# Shaping a nanobody against UPF0235 protein HT051_01075

The surface this nanobody covers on the bacterial UPF0235 protein HT051_01075 takes in the start of the target's chain, a pair of strands with their glutamate-bearing turn, and one face of the last helix.

Target sequence: MLAVRLTPKSSRDGVDGAELHGEETYLKARVRALPSEGAANKALEKLIAKWLRVPGSSVSVAQGGKSRLKQVKIDGDPEELASKIEALLAS

Starting nanobody: EVQLVESGGGLVQAGGSLGLSCSASGLPVSINNVGWYRQAPGKQREFVARILLYDKTTYADTVKGRFTISRDNAKNTVYLQMNSLKPEDTAVYYCSSRFFKSETYWGQGTLVTVSS

Folding the sequences together gives this model.
């Protein structure tokens, strides 16, 4: 599960790095889609899939439907995913 | 495969110091929630220290001011410097790591014995 703080109705789609929320790490993401929960969630799934270069079908918003704090499930090898995410955040 | 390996445990006299290491493989430590926990014989495992994103640290009240957690991202290793050790600090010390809200991984533990 990947914790994400989503900003909808943005000027662009993108991942802006990571931040702490309490003692948990959240990925910061923005999407152009309006804050209607179905549209923003779908846009986030596409953004994460593109960012990680994984199939869109492997990415789903599992929790936080109408909240800006999302839990995103990503199918695949946890070690490969963690390595990709660390490398992307360092660039 | 994900592995956490603790080292640096041993026998030390009260008032002494000891440094523990947690070497991680398979997951980075740079953005993980990495912690130290300890378990004395017959007791429950208890929180000792945690290091978070941007090196934010928290400590259990019982060790605050005596223990320091730190991280070396180049070596993918987290450290626990233990000073002013007391017999009550005797325990098996476990390293833990959690990537975002994923599952928590645990090491096998390293024994620290503090003699009076």
């Amino acid at each position: 599960m990947l914790a994400v703080r989503l900003t909808p109705k943005s000027s662009r789609d993108g991942v802006d790095g990571a931040e702490l929320h309490g003692e948990e790490t959240y990925l910061k993401a923005r999407v152009r889609a309006l804050p209607s929960e179905g549209a923003a969630n779908k846009a986030l799934e596409k953004l994460i899939a593109k960012w990680l270069r994984v199939p869109g079908s492997s990415v789903s918003v599992a929790q936080g439907g109408k909240s800006r704090l999302k839990q995103v499930k990503i199918d695949g090898d946890p070690e490969e995913l963690a390595s990709k995410i660390e490398a992307l955040l360092a660039s | 495969e994900v592995q956490l390996v603790e080292s640096g445990g041993g026998l030390v006299q009260a008032g002494g110091s000891l440094g523990l290491s947690c070497s991680a493989s398979g997951l980075p430590v740079s953005i993980n929630n990495v912690g130290w926990y300890r378990q004395a014989p017959g007791k429950q495992r208890e929180f000792v220290a945690r290091i978070l994103l941007y090196d934010k640290t928290t400590y259990a009240d019982t060790v605050k001011g005596r223990f320091t957690i730190s991280r070396d991202n180049a070596k993918n290793t987290v450290y626990l410097q233990m000073n002013s050790l007391k017999p009550e600090d005797t325990a098996v010390y476990y390293c833990s790591s959690r990537f975002f809200k994923s599952e928590t991984y645990w090491g096998q533990g390293t024994l620290v014995t503090v003699s009076s």

Nothing here is measured in a lab: structures and outcomes alike are computed predictions. Each variant is compared with the reference, the best design up to that point. Numbering is sequential along each chain, and CDR1, CDR2 and CDR3 are the nanobody's binding loops.

## 1. Binder positions 27 and 99

This variant has valine in place of Leu27 and tryptophan in place of Phe99. In CDR1, Leu27 grazes the target's Pro78 and Ala82; in CDR3, Phe99 rests on Ala82 and Ile85 of the same helix. Predicted binding is weaker, and no dependable pose emerges. Tryptophan may be too bulky here, but either replacement could be responsible.

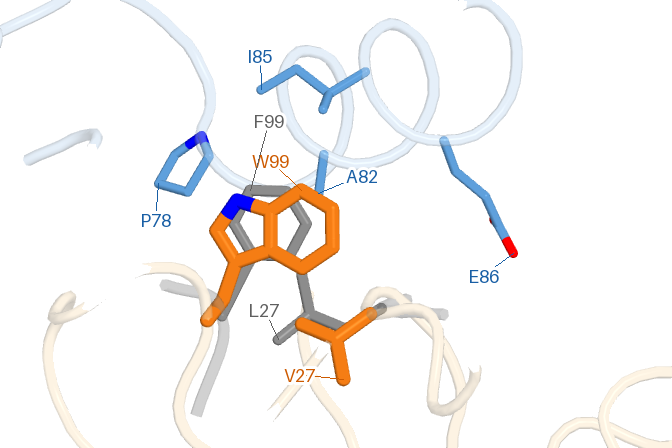
Tryptophan at 99 and valine at 27 near target Pro78, Ala82, Ile85 and Glu86, with old side chains gray, new ones orange and target residues blue. These views use one predicted model apiece and draw its polar contacts as dashes; the text counts only contacts that most of the models share.

## 2. Binder positions 58 and 99

Next come tyrosine in place of Thr58, a CDR2 residue that brushes target Glu23, and valine in place of the helix-facing Phe99. Predicted affinity is lower. The nanobody's placement becomes uncertain, perhaps because valine cannot fill the ring's space, though the tyrosine may contribute.

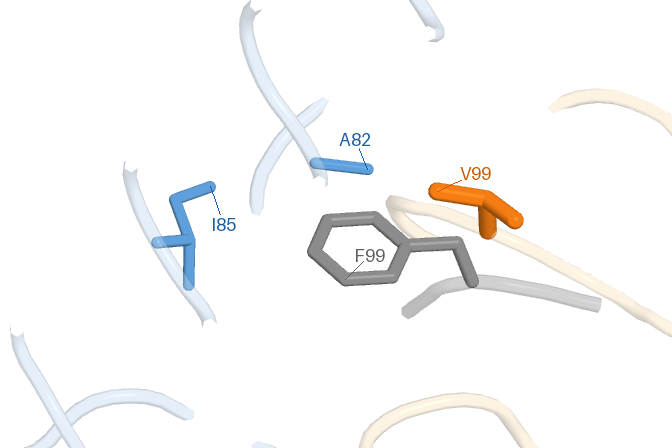
Valine at 99 beside target Ala82 and Ile85.

## 3. Binder position 102

The variant carries phenylalanine in place of Ser102, which only skims target Met1 from CDR3. Predicted affinity is higher, and this becomes the reference. The ring packs against Met1, while binder Lys101 loses its contact with target Ala3. Phenylalanine probably buries nonpolar surface that a small, polar serine cannot cover.

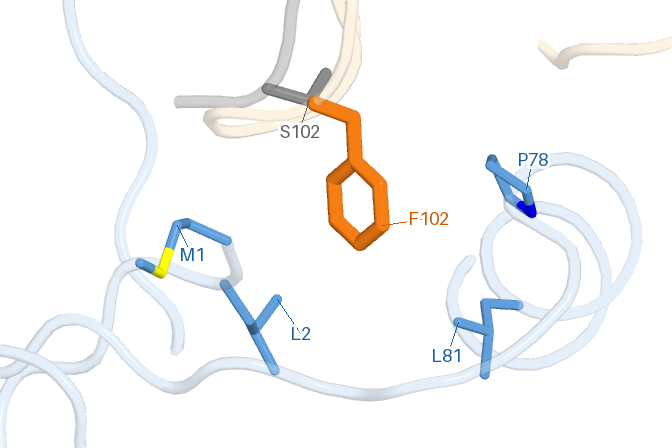
Phenylalanine at 102 with target Met1, Leu2, Pro78 and Leu81.

## 4. Binder positions 31 and 32

CDR1 receives phenylalanine in place of Ile31 and serine in place of Asn32. In the reference, Ile31 lightly touches target Thr25 and Leu89, and Asn32 has no lasting contact. Predicted binding is stronger, so both are kept.

Phe31 lies against Glu86 and Leu89, and its backbone hydrogen-bonds to Thr25; Ser32 has no steady partner. Binder Phe100 gains target Ile85 and Leu89, while binder Lys101 trades Met1 for Ala3. Fuller packing on the helix is a plausible cause, although neither replacement is tested alone.

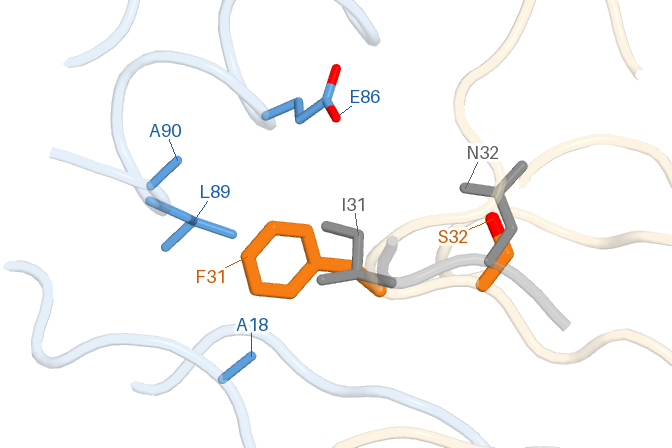
Phenylalanine at 31 and serine at 32 with target Ala18, Glu86, Leu89 and Ala90.

## 5. Binder position 102

Here there is isoleucine in place of Phe102, whose ring now reaches target Met1, Pro78, Leu81 and Ala82. Predicted affinity is far lower. Ile102 keeps a backbone hydrogen bond to Met1 but none of the packing, and a new backbone bond from binder Phe100 to target Ala3 does not compensate. Being hydrophobic seems insufficient without the ring's reach and shape.

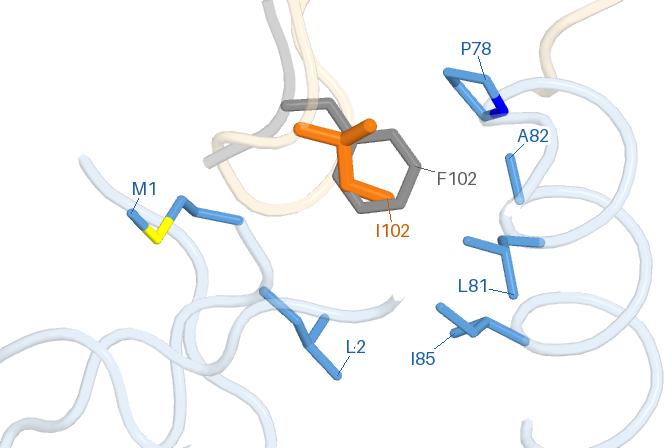
Isoleucine at 102 with target Met1, Leu2, Pro78, Leu81, Ala82 and Ile85.

## 6. Binder position 100

This variant puts valine in place of Phe100, a CDR3 residue nestled among the target's Leu2, Ala18, Thr25, Tyr26, Leu27, Ile85 and Leu89. Predicted binding is much weaker. Valine reaches only Leu2, and binder Phe102 loses its hold on Met1. The ring likely fills a hollow between strands and helix and steadies the surrounding loop.

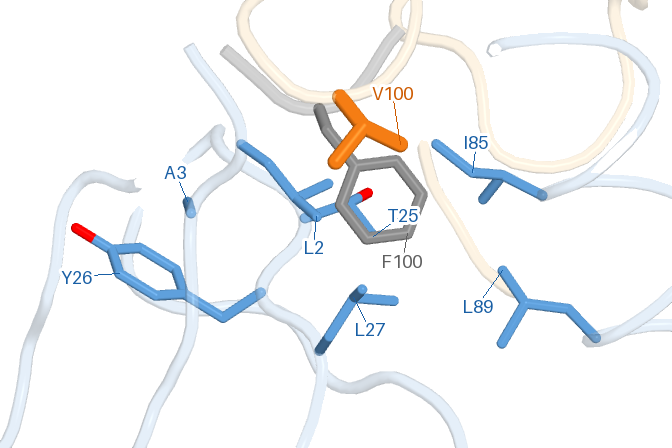
Valine at 100 with target Leu2, Ala3, Thr25, Tyr26, Leu27, Ile85 and Leu89.

## 7. Binder positions 52 and 101

The replacements are tyrosine in place of Leu52 and glycine in place of Lys101. Leu52 sits in CDR2 against target Leu20 and Glu23, and Lys101 lies along Ala3, Glu24 and Gln71. Predicted affinity rises, and both enter the reference.

Tyr52 keeps leucine's packing and adds a hydrogen bond to Glu23, while the Gly101 backbone bonds to Glu24. Binder Asn33 and Phe100 gain hydrogen bonds to target Thr25 and Ala3, respectively, and binder Arg98 packs on Glu24, though binder Leu53 leaves Leu20. Flexible glycine may let CDR3 settle closer, but its share cannot be separated from tyrosine's.

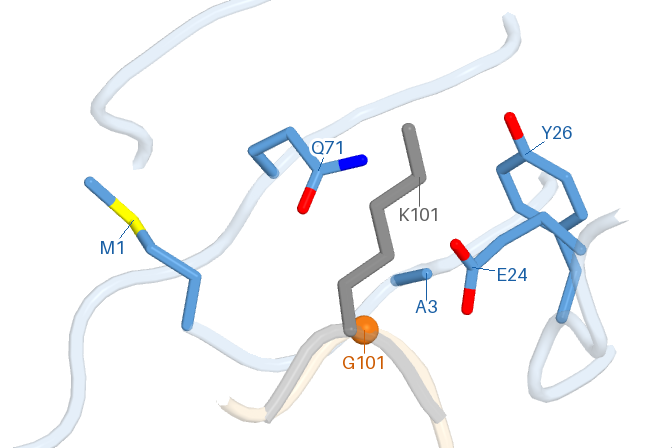
Glycine at 101 with target Met1, Ala3, Glu24, Tyr26 and Gln71.

## 8. Binder positions 99 and 101

Now there is isoleucine in place of Phe99, which covers target Ala82 and Ile85, and arginine in place of Gly101, whose backbone bonds to Glu24. Predicted binding is far weaker, with no reliable arrangement of the two chains. Losing the ring or crowding the loop could each account for this.

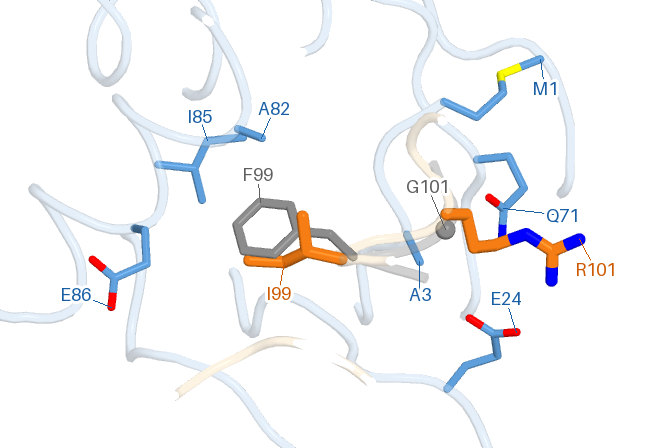
Isoleucine at 99 and arginine at 101 with target Met1, Ala3, Glu24, Gln71, Ala82, Ile85 and Glu86.

## 9. Binder positions 98 and 102

CDR3 takes serine in place of Arg98 and glutamine in place of Phe102. Arg98 forms a salt bridge with target Glu24, and Phe102 spans Met1, Leu2 and the helix. The result is lower predicted affinity. Ser98 holds no steady contact and Gln102 just brushes Met1 and Leu2, so the lost charge pair and lost packing may both matter.

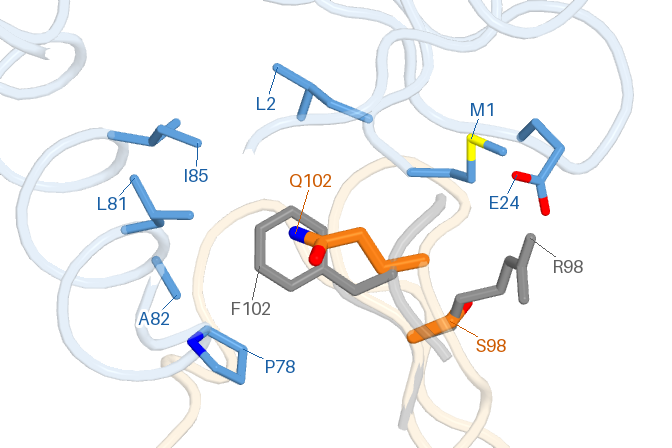
Serine at 98 and glutamine at 102 with target Met1, Leu2, Glu24, Pro78, Leu81, Ala82 and Ile85.

## 10. Binder positions 56 and 58

CDR2 gets isoleucine in place of Lys56, which grazes target Leu20, and glutamate in place of Thr58, now without a steady contact. Predicted binding is essentially unchanged, and the reference stays. Ile56 also only grazes Leu20. Glu58 brings negative charge near target Glu23, and binder Tyr52 loses its hydrogen bond there. Both positions are probably too peripheral to matter much.

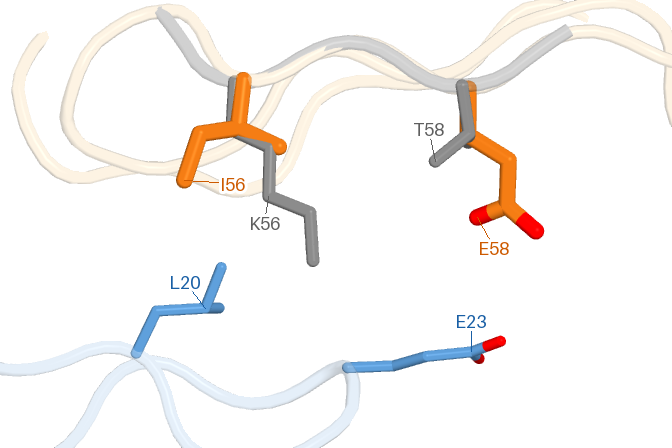
Isoleucine at 56 and glutamate at 58 near target Leu20 and Glu23.

## 11. Binder position 99

The only change is leucine in place of Phe99, the ring on target Ala82 and Ile85. Predicted affinity drops sharply, and the nanobody finds no convincing position. Since leucine is also hydrophobic, the helix appears to favor phenylalanine's particular size and flat shape. This loss could also explain the earlier results involving position 99.

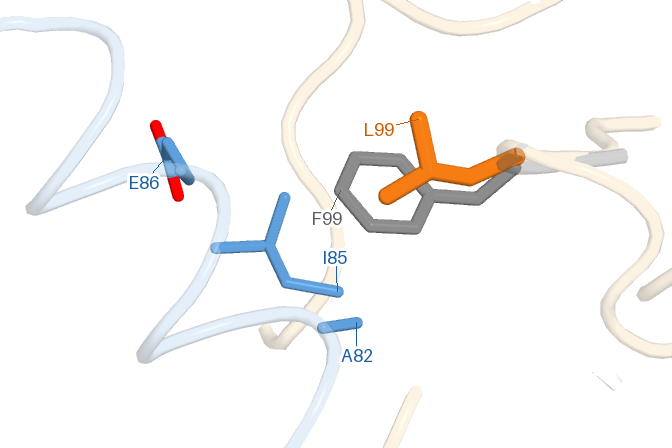
Leucine at 99 with target Ala82, Ile85 and Glu86.

## 12. Binder position 58

This time glutamate in place of Thr58, which has no regular target partner, comes alone. Predicted affinity is about the same, and threonine stays. Glu58 again approaches target Glu23 and binder Tyr52 loses its bond there, while binder Leu53 regains target Leu20. Water may screen the like charges, and the Tyr52 bond looks dispensable.

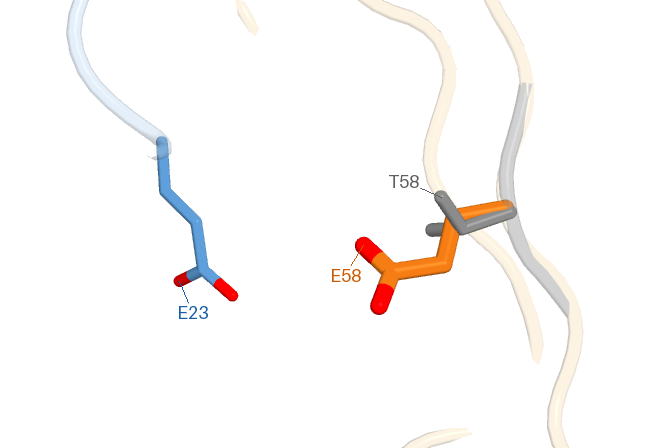
Glutamate at 58 near target Glu23.

## 13. Binder positions 53 and 98

This variant has isoleucine in place of Leu53, which lies in CDR2 on target Ala18, Glu19 and Thr25, and histidine in place of Arg98, the partner of Glu24. Predicted binding weakens. Ile53 retains those contacts and adds Leu20, whereas His98 offers Glu24 only a hydrogen bond. Shorter, mostly uncharged histidine is the likelier cause, though it is not isolated.

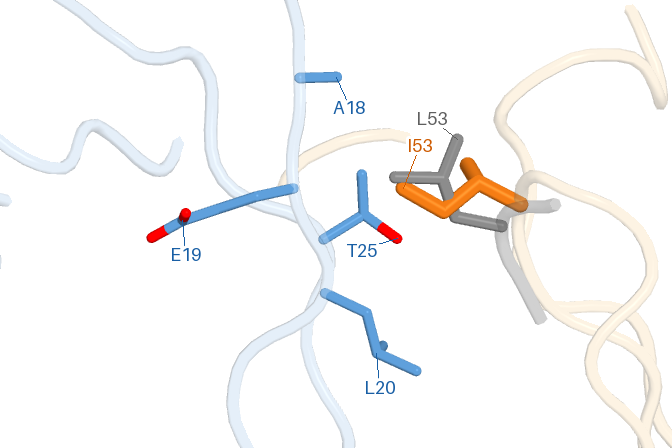
Isoleucine at 53 with target Ala18, Glu19, Leu20 and Thr25.

## 14. Binder position 33

CDR1 carries threonine in place of Asn33, which hydrogen-bonds to target Thr25 and the backbone of Glu23. Predicted affinity holds level, so the reference is unchanged. Thr33 keeps only the Glu23 bond, and binder Leu53 picks up target Leu20. The bond to Thr25 may be worth little, or the extra packing may offset it.

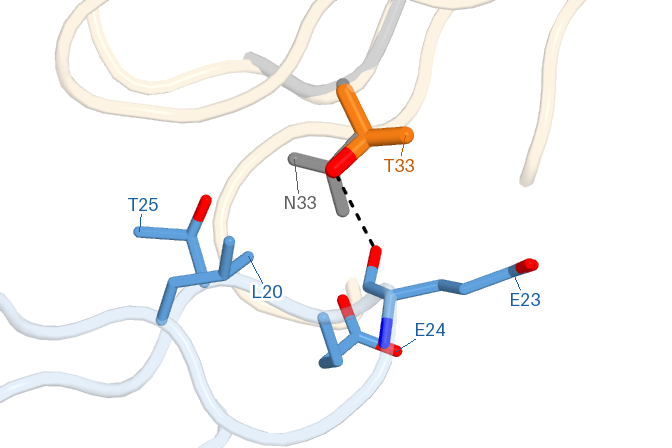
Threonine at 33 with target Leu20, Glu23, Glu24 and Thr25.

## 15. Binder positions 31 and 102

Here we have leucine in place of Phe31, which packs on target Glu86 and Leu89, and tyrosine in place of Phe102, which bridges the chain's start and the helix. Predicted binding is weaker. Leu31 keeps the packing but loses the backbone bond to Thr25, and binder Ser30 loses its bond to Glu86. Tyr102 retains Met1, Leu2 and Pro78 but not Leu81, Ala82 or Ile85. Its hydroxyl may suit this nonpolar site poorly, though either replacement could carry the cost.

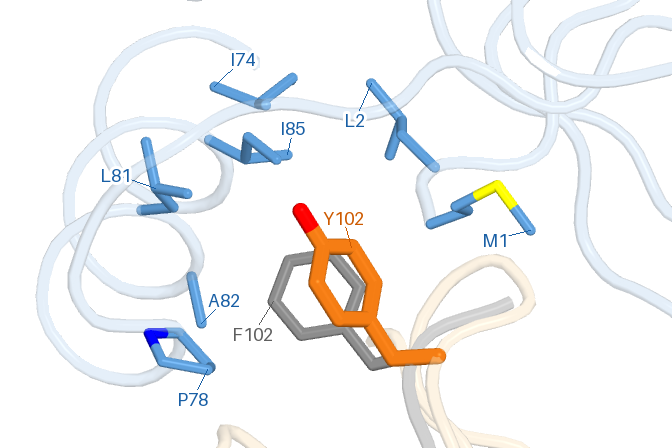
Tyrosine at 102 with target Met1, Leu2, Ile74, Pro78, Leu81, Ala82 and Ile85.

## 16. Binder positions 99 and 101

The pair is arginine in place of Phe99, on the target helix, and isoleucine in place of Gly101, beside target Glu24. Predicted affinity is much lower, and the pose cannot be trusted. Arginine would put charge against nonpolar Ala82 and Ile85, and branched isoleucine may stiffen the loop.

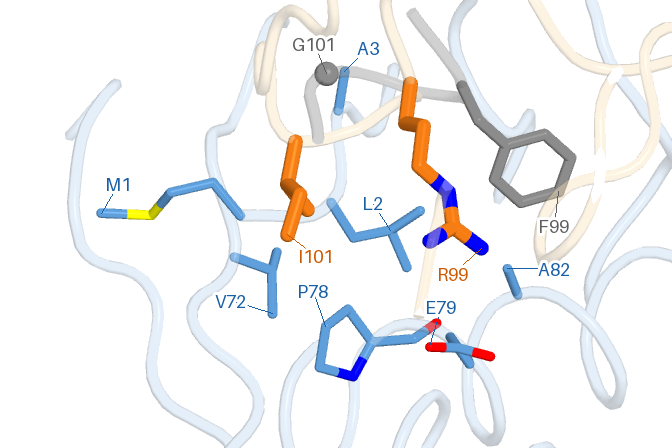
Arginine at 99 and isoleucine at 101, laid onto the reference pose, with target Met1, Leu2, Ala3, Val72, Pro78, Glu79 and Ala82.

## 17. Binder positions 53 and 102

This variant combines lysine in place of Leu53, which rests on target Ala18, Glu19 and Thr25, with isoleucine in place of Phe102, which covers Met1, Leu2 and the helix. Predicted binding is far weaker, and no well-defined complex forms. Isoleucine at 102 is already costly alone in variant 5, so this says little about the lysine.

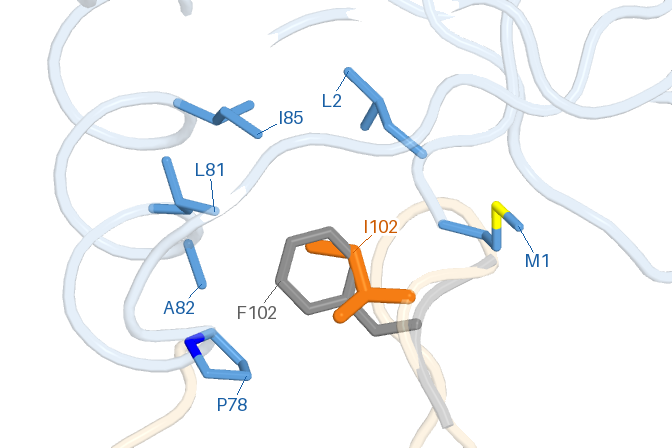
Isoleucine at 102 among target Met1, Leu2, Pro78, Leu81, Ala82 and Ile85.

## What this target wants from a binder

The best design is variant 7, which carries Phe31, Ser32, Tyr52, Gly101 and Phe102. Its interface is confidently modelled, and its predicted affinity is far higher than the starting nanobody's.

Final nanobody: EVQLVESGGGLVQAGGSLGLSCSASGLPVSFSNVGWYRQAPGKQREFVARIYLYDKTTYADTVKGRFTISRDNAKNTVYLQMNSLKPEDTAVYYCSSRFFGFETYWGQGTLVTVSS

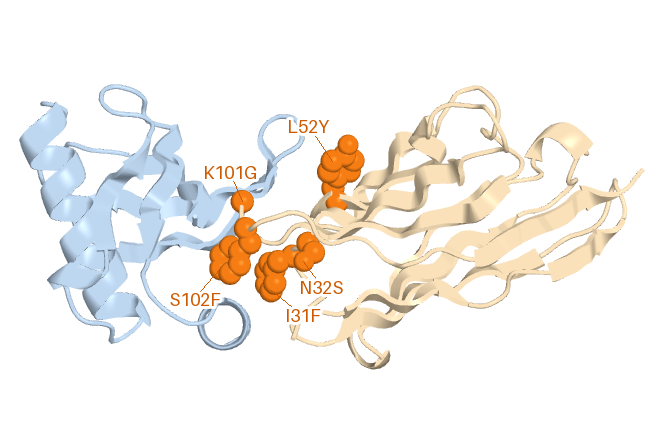
The whole final complex, with the target pale blue, the binder pale orange and side chains that differ from the start as orange spheres.

Above all, the predictions favor three phenylalanines in the binder's CDR3. Phe99 covers target Ala82 and Ile85, Phe100 fills the space between strands and helix, and Phe102 links Met1 and Leu2 to the helix around Leu81. At each, a single aliphatic replacement greatly weakens predicted binding.

With less certainty, because the evidence comes from paired replacements, they favor binder Phe31 against target Glu86 and Leu89, a long, positive Arg98 facing target Glu24, Tyr52 over target Leu20 and Glu23, and glycine at 101. Binder positions 33, 56 and 58 tolerate the changes in variants 10, 12 and 14 without gaining from them.

On these predictions, the main things to avoid are trading any of the three CDR3 rings for a smaller side chain and, more tentatively, putting polar groups in their sites or removing the positive charge opposite target Glu24.